# Designing a minibinder against a DUF3368 domain-containing protein

Our target was a DUF3368 domain-containing protein from unclassified Nitrospinota.

Target sequence: MKAIVNTSPLLFLSKIHRLSILEKLDQIFVPTGVITEIKQKQDDALDTVIKASDSWLKFALDFIKIR

Starting binder: SDRALRVGRELFPNEVLDRIGEGNASPYFGFVPSKVTPRLRRRMASYSGVLDGVDSPEAINALSIAELERKADRLLEVIDDAIADQ

Predicted complex (target, then binder):
């Protein structure tokens, strides 16, 4: 199962330590602007998401805005 | 960019891409539409509002841990329903 996830679900799941529910998904597309937005906010969620992306959070591709 | 444009159009309808492409903190979670049955789409509509009120870090911090846990439980139900429909 493949899904697309915007900034908000990544942040709140990280805050409550539930990001792992996304492990059930085969691939996750994250829009390019989401990574930039998380980096700018200096949030603990950034470290959690990056660590997950190196391990179990399986990205296929960064999603690029078509416009 | 032509490759990224083709991939985006193959995976998601333009309405979904337009919402995400707004470039704001609009909360979004969705499956690849070509793999979503009409039954699952109706179930996802019953979960509408799961991401209401979490459209910024400030909004997320304004919610209680209990409410965030309920949203996570509802999101997990959507994921489990999607997997079961495969």
């Amino acid at each position: 199962m493949k899904a697309i996830v915007n900034t908000s679900p990544l942040l709140f799941l990280s805050k409550i330590h539930r990001l792992s529910i996304l492990e059930k998904l085969d691939q996750i597309f994250v829009p390019t602007g989401v990574i930039t937005e998380i980096k700018q906010k200096q949030d603990d969620a950034l470290d959690t998401v990056i660590k997950a992306s190196d391990s179990w959070l399986k990205f296929a591709l960064d999603f690029i805005k078509i416009r | 960019s032509d490759r990224a444009l083709r991939v985006g159009r193959e995976l998601f309808p333009n309405e979904v891409l337009d919402r995400i492409g707004e470039g704001n903190a609009s909360p979004y979670f969705g499956f690849v539409p070509s793999k979503v049955t009409p039954r699952l789409r109706r179930r996802m509509a019953s979960y509408s509002g799961v991401l209401d009120g979490v459209d910024s870090p400030e909004a997320i911090n304004a919610l209680s841990i209990a409410e965030l846990e309920r949203k996570a439980d509802r999101l997990l139900e959507v994921i489990d329903d999607a997997i079961a429909d495969q």

Every structure and every effect on binding you will meet here was predicted by a computer model, not measured.

## The binder's second strand and its surroundings

We began with Gly30Val, which scored far above the starting design. Position 30, in the binder's second strand, kept its backbone hydrogen bond to target Ile4, but the pose shifted. The binder's Ile20 and Ser26 lost contacts, while its Arg3 reached target Pro31 and Gly33 and formed a salt bridge with Glu37. Valine suits a strand better than flexible glycine, so it may have steadied the pairing. This became the baseline, the design to beat.

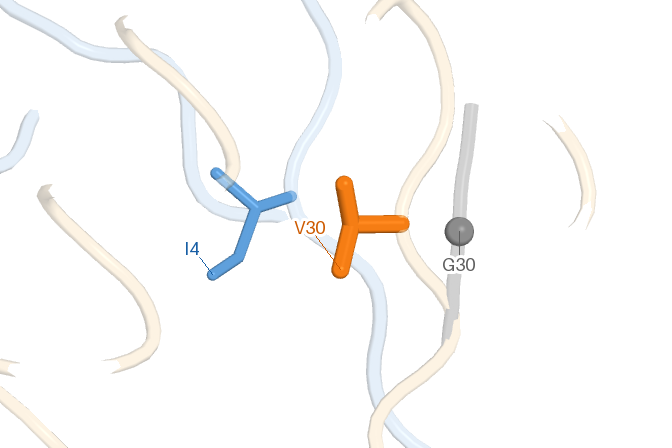
Gly30Val beside target Ile4, with the old side chain in gray, the new one in orange and target residues in blue. Dashes in these pictures mark polar contacts in a single prediction; the text counts only contacts that most of the models share.

Leu11Ala/Phe29Trp/Leu51Phe was predicted to impair binding severely. The binder's Phe29 had nestled among target Ala3, Val5, Pro9, Leu22 and Leu25; tryptophan, perhaps too large, made backbone hydrogen bonds with Asn6 instead. Ala11 still touched target Phe29, position 51 moved from target Pro9 to Phe12, and the shifted pose cost binder Arg3 its new contacts.

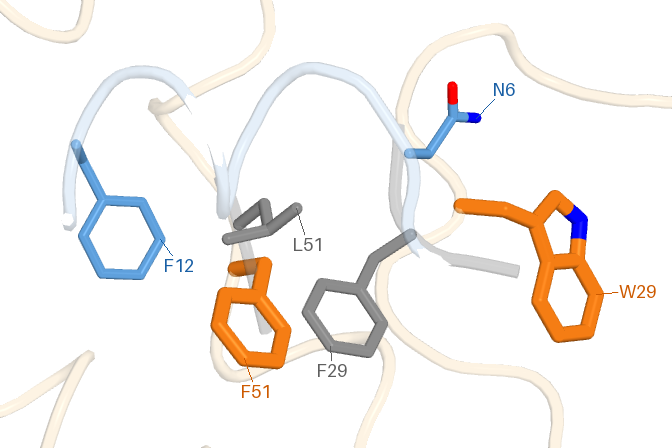
Phe29Trp and Leu51Phe with target Asn6 and Phe12, the old binder overlaid on the new pose.

Next came Glu10Arg/Asp18Ile/Glu69Leu, which scored above the baseline. In the first helix, Glu10 had only grazed target Lys65, whereas the longer arginine hydrogen-bonded to the backbone of Leu61 and lay against Ile64. In the fourth helix, Leu69 kept touching target Ile16 and traded a salt bridge with Arg18 for packing. Position 18 had no steady contact either way. We cannot divide the credit, and all three mutations entered the baseline.

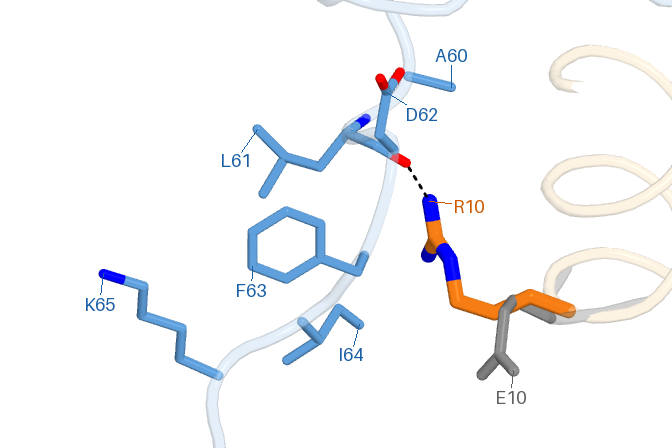
Glu10Arg beside the target stretch from Ala60 to Lys65.

Arg6Lys/Leu51Met/Ile60Tyr fell far below that new baseline. Lys6 lost a faint contact with target Asp62, while Met51 packed more closely on Pro9 and Phe12. In the third helix, Tyr60 kept target Leu11 and Phe12 but exchanged Ser8 for Lys15. The ring may have been too bulky, though the contacts hardly explain so large a drop.

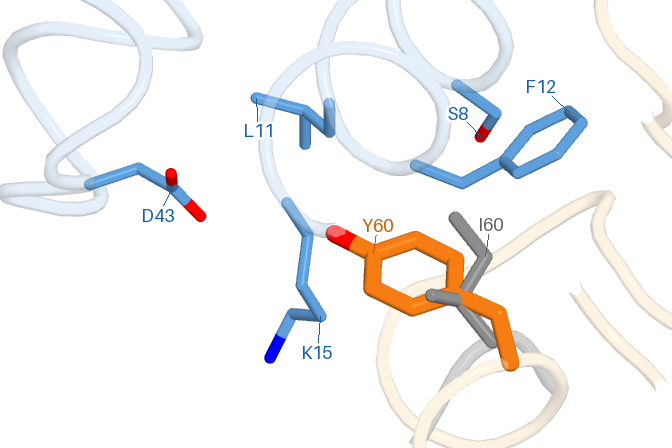
Ile60Tyr with target Ser8, Leu11, Phe12 and Lys15.

For Arg10Ile/Phe29Glu, the prediction was much weaker binding, and the model could not place the binder reliably. Isoleucine cannot make arginine's side-chain hydrogen bond to target Leu61, and glutamate put a charge where phenylalanine had met a greasy patch. Either could have done the damage.

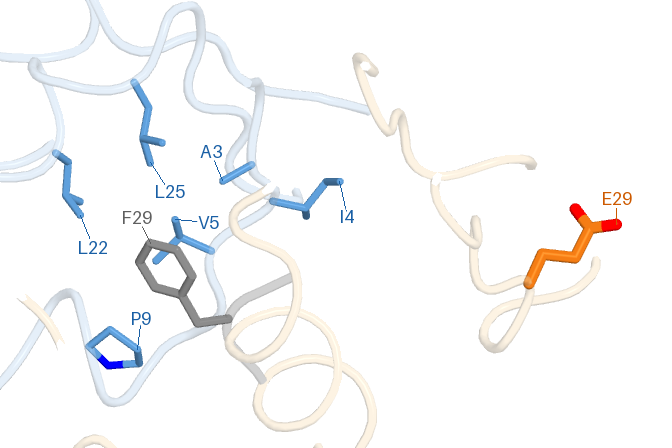
Phe29Glu laid onto the earlier pose, near target Ala3, Val5, Pro9, Leu22 and Leu25.

## The fourth helix and the target's N-terminal region

Ile79Leu, on its own, scored far below the baseline. Isoleucine in the fourth helix had rested on target Leu25; leucine found no steady partner, and the binder's distant Val54 also lost target Phe12. These side chains are isomers, so shape apparently mattered as well as hydrophobicity.

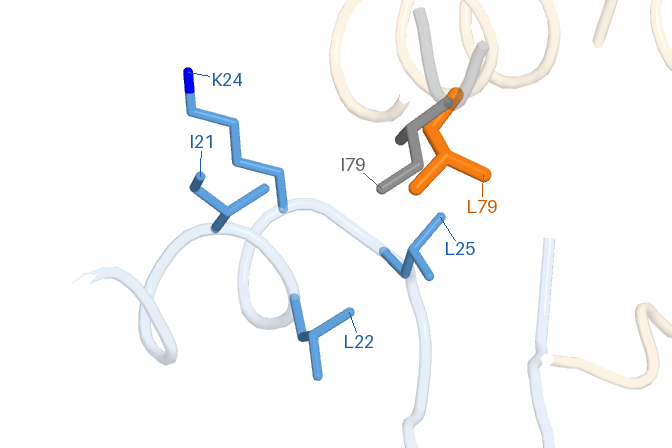
Ile79Leu with target Ile21, Leu22, Lys24 and Leu25.

With Phe31Gln/Ala72Gly/Ile83Trp, predicted binding dropped sharply. Polar Gln31 largely let go of target Met1, and Gly72 had even less contact with the target than alanine. Trp83 kept Met1 and added Leu25, but the binder's Tyr28 lost its backbone bond to target Asn6. Loosened strand pairing, or glycine weakening the helix, could have contributed.

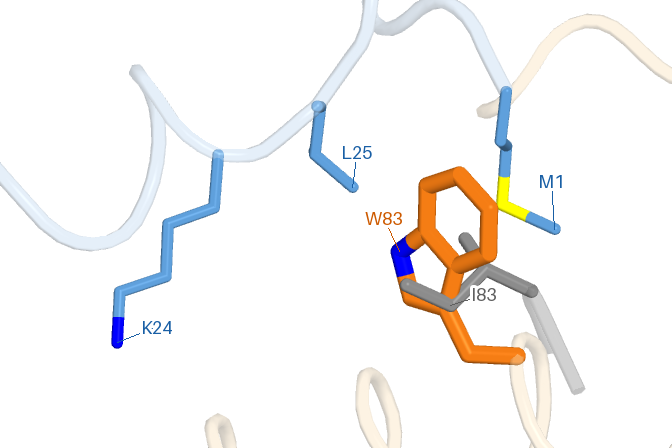
Ile83Trp with target Met1, Lys24 and Leu25.

Arg10Lys/Val30Ile scored level with the baseline and was not kept. Ile30, branched at the beta carbon like valine, preserved both the backbone bond and the packing with target Ile4. Lys10 lost arginine's contacts with Leu61 and Ile64 and merely brushed Phe63, suggesting those contacts were dispensable, at least in this combination.

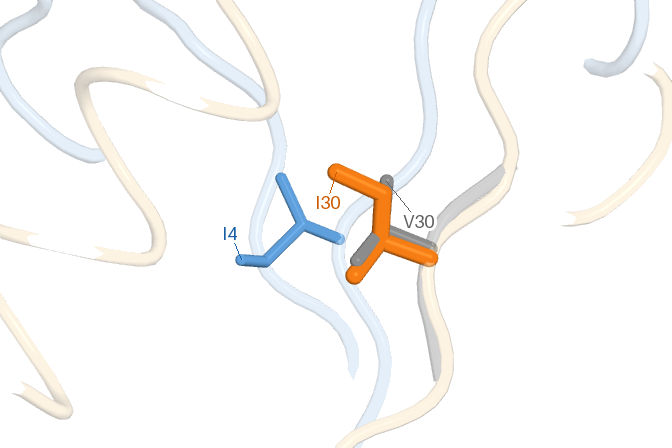
Val30Ile beside target Ile4.

Arg10Leu/Leu40Asp was predicted to impair binding. Leu10 still lay against target Ile64 but made no hydrogen bond, and Asp40, in the second helix, lost a slight touch on Met1. Lysine had managed without that bond, so the lost positive charge or the new aspartate seemed likelier causes.

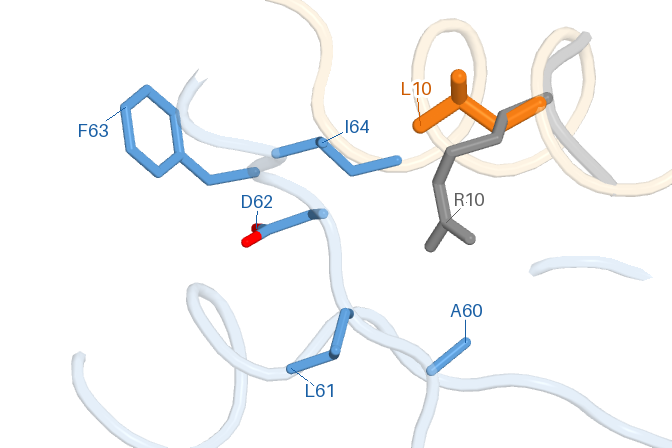
Arg10Leu beside the target stretch from Ala60 to Ile64.

Phe29Tyr/Phe31Ile/Ile65Arg came in below the baseline. Tyrosine adds only a hydroxyl, yet it withdrew from the hydrophobic patch, just skimming target Ala3, Ile4 and Asn6. Ile31 exchanged Met1 for Ile4 and a backbone bond with Lys2. Arg65 kept target Ile16 but brought positive charge close to Arg18, a possible source of repulsion.

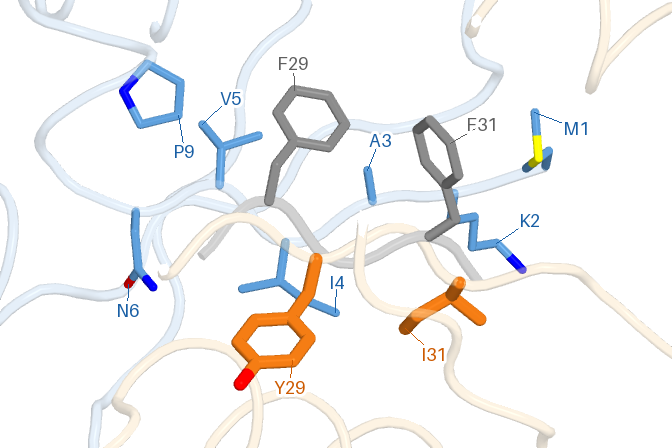
Phe29Tyr and Phe31Ile with target Met1 through Asn6, and Pro9.

Phe29Ser/Leu51Gln/Ala82Met scored far below the baseline. Small, polar serine kept only glancing contacts where the ring had packed, and Gln51 lost its light touch on target Pro9 and Phe12. Met82 met target Met1, as alanine had. Lost hydrophobic packing was a plausible cause, though no mutation was isolated.

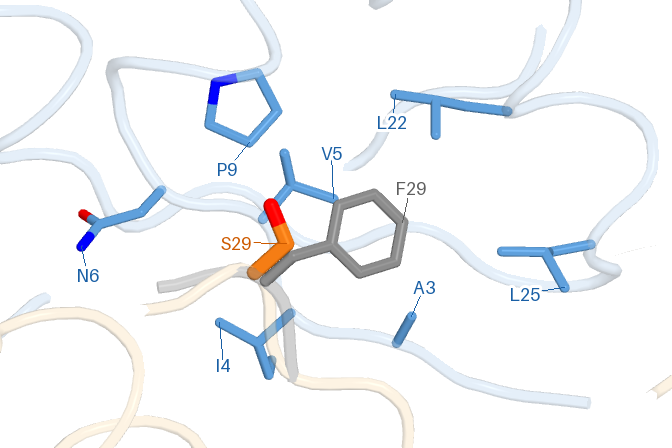
Phe29Ser with target Ala3 through Asn6, Pro9, Leu22 and Leu25.

A large predicted loss of binding followed Val32Ile/Leu40Met. Just past the strand, Ile32 kept its backbone bond to target Lys2 and added packing on Ala3 and Ile4, while binder Val30 lost its packing on Ile4. Met40 had no steady contact. The neighbors may have competed for space, but the contacts leave the size of the loss unexplained.

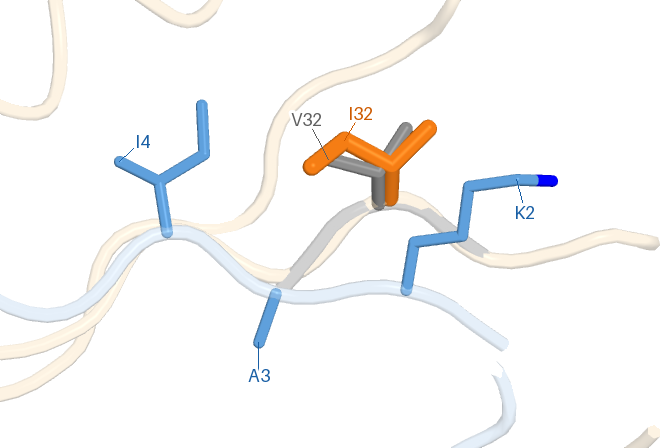
Val32Ile with target Lys2, Ala3 and Ile4.

## The first helix, the loops and the paired strand

Leu11Ile left predicted binding essentially unchanged, and the baseline stayed. Both side chains packed from the first helix onto target Phe29. Unlike position 79, this site seemed to accept either shape.

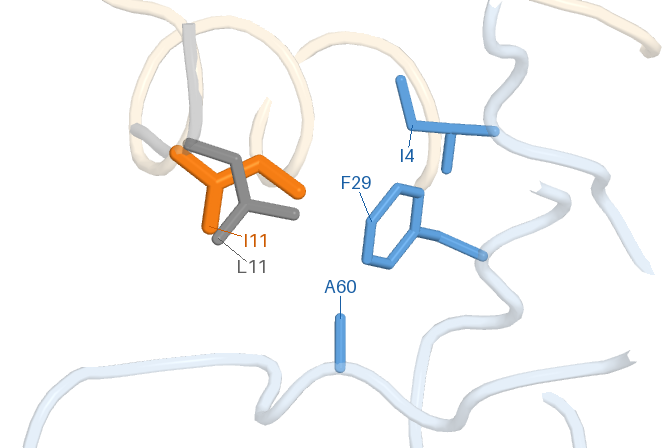
Leu11Ile with target Ile4, Phe29 and Ala60.

Ser56Phe scored below the baseline. The serine, in a binder loop, had made a backbone hydrogen bond to target Ser8, which phenylalanine only grazed. The bulky ring probably disturbed the loop without finding packing to compensate.

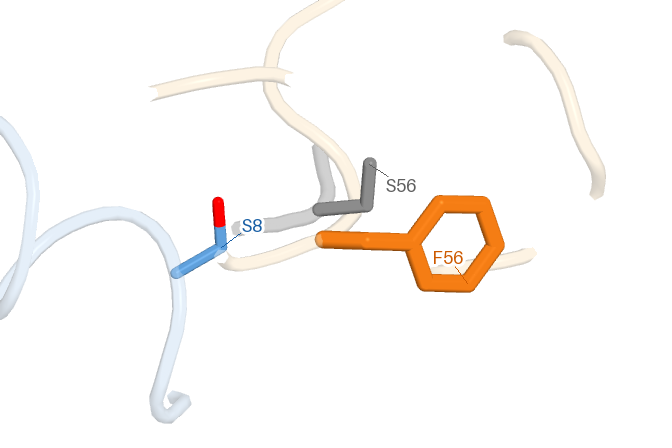
Ser56Phe beside target Ser8.

Pro27Leu/Asp85Asn was predicted to improve binding. In the second strand, Pro27 had touched target Asn6; Leu27 packed on Val5. The pairing slid along, so binder Ser26, Tyr28 and Val30 now bonded to target Asn6, Ile4 and Lys2, respectively, and binder Phe29 left Val5 and Pro9. Proline lacks a backbone NH and fits strands poorly, so removing it may have allowed this arrangement. Position 85 had no steady contact before or after, but was not tested separately. Both mutations joined the baseline.

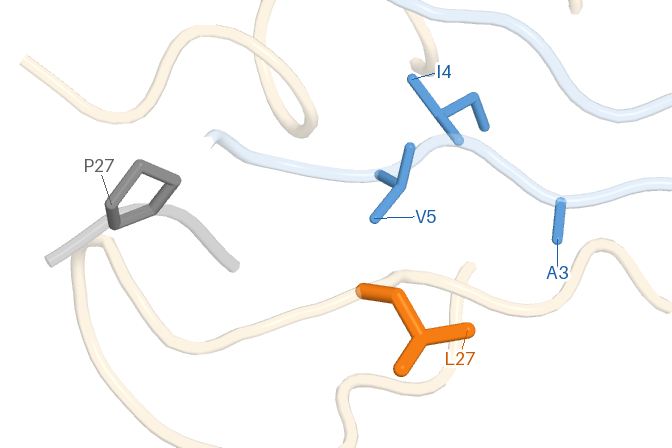
Pro27Leu with target Ala3, Ile4 and Val5, the old binder overlaid on the new pose.

Leu17Gln/Leu27Val scored about the same as this baseline and was set aside. Val27 kept target Val5 and added Pro9, consistent with another strand-friendly hydrophobic residue serving there. Position 17, in the first strand, only skimmed target Ile4 either way.

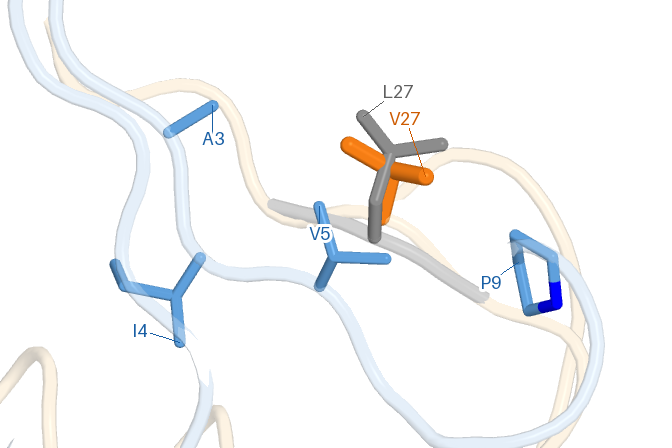
Leu27Val with target Ala3, Ile4, Val5 and Pro9.

Val54Thr made no appreciable difference to predicted binding and was not carried forward. Threonine has much the same shape as valine, and this loop position retained both its backbone bond to target Ser8 and its packing on Phe12.

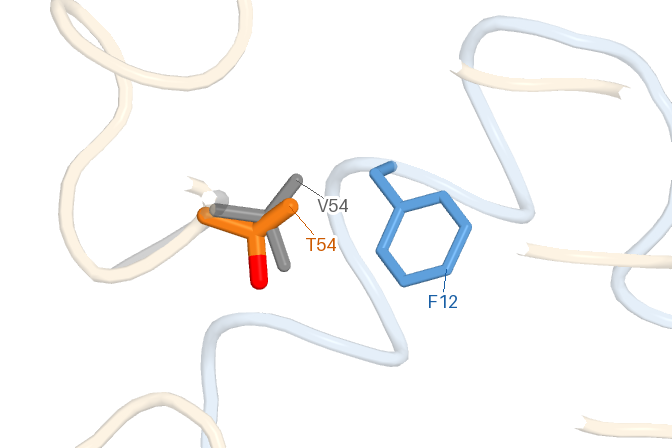
Val54Thr beside target Phe12.

Phe12Asn/Leu17Val/Asp55Glu landed far below the baseline. The binder's Phe12, in the loop after the first helix, had covered target Lys2, Ile4 and Phe29; asparagine only brushed Lys2. Val17 remained peripheral, and Glu55 gained a backbone bond to target Ser8. Losing the aromatic ring was the likeliest cause, though it was not isolated.

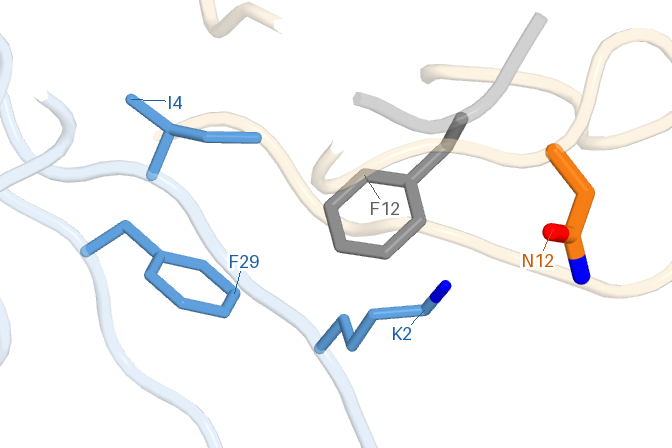
Phe12Asn with target Lys2, Ile4 and Phe29.

Val7Asn/Asn24Thr was predicted to impair binding greatly. Val7, in the first helix, had packed on target Ile4, Pro31 and Asp62, and Asn24, in a loop, had bonded backbone to backbone with Ser8. Neither replacement held a steady contact. Asparagine may have been too polar for that surface, or threonine ill suited to the loop.

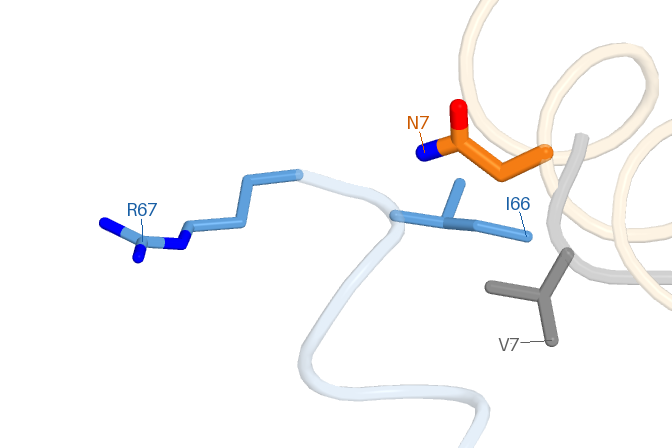
Val7Asn with target Ile66 and Arg67, the old binder overlaid on the new pose.

## What this target wants from a binder

The best design overall carried Glu10Arg/Asp18Ile/Pro27Leu/Gly30Val/Glu69Leu/Asp85Asn. It scored far above the starting design, with a confidently predicted interface.

Its sequence: SDRALRVGRRLFPNEVLIRIGEGNASLYFVFVPSKVTPRLRRRMASYSGVLDGVDSPEAINALSIAELLRKADRLLEVIDDAIANQ

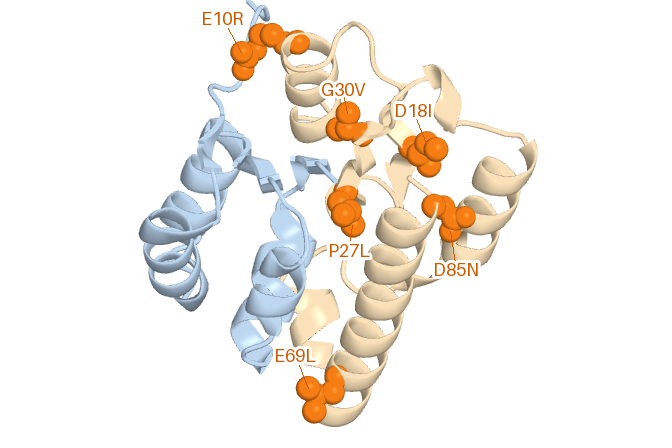
The final complex, with the target in pale blue, the binder in pale orange and the side chains changed from the start as orange spheres.

So what did the predictions favor? First, a binder strand paired with target Lys2, Ile4 and Asn6, with valine or isoleucine rather than glycine at position 30, and leucine or valine rather than proline at 27. Every candidate that replaced binder Phe29 scored lower, although always with other mutations and before the pairing slid.

Second, they favored hydrophobic cover on both sides of that strand. On one side, binder Val7, Phe12 and leucine or isoleucine at 11 covered target Ile4, Phe29 and Pro31, flanked by Arg3's salt bridges to target Glu37 and Asp62 and by arginine or lysine at binder position 10. On the other, binder Val54, Ile60 and Leu68 surrounded target Phe12, and the fourth helix continued along target Ile16, Ile21 and Leu25, with isoleucine distinctly preferred to leucine at 79.

Finally, the predictions argued against a bulky ring at binder position 56. Less firmly, because the mutations came in groups, they disfavored polar residues at 7, 12 and 29, tyrosine at 60, and positive charge near target Arg18.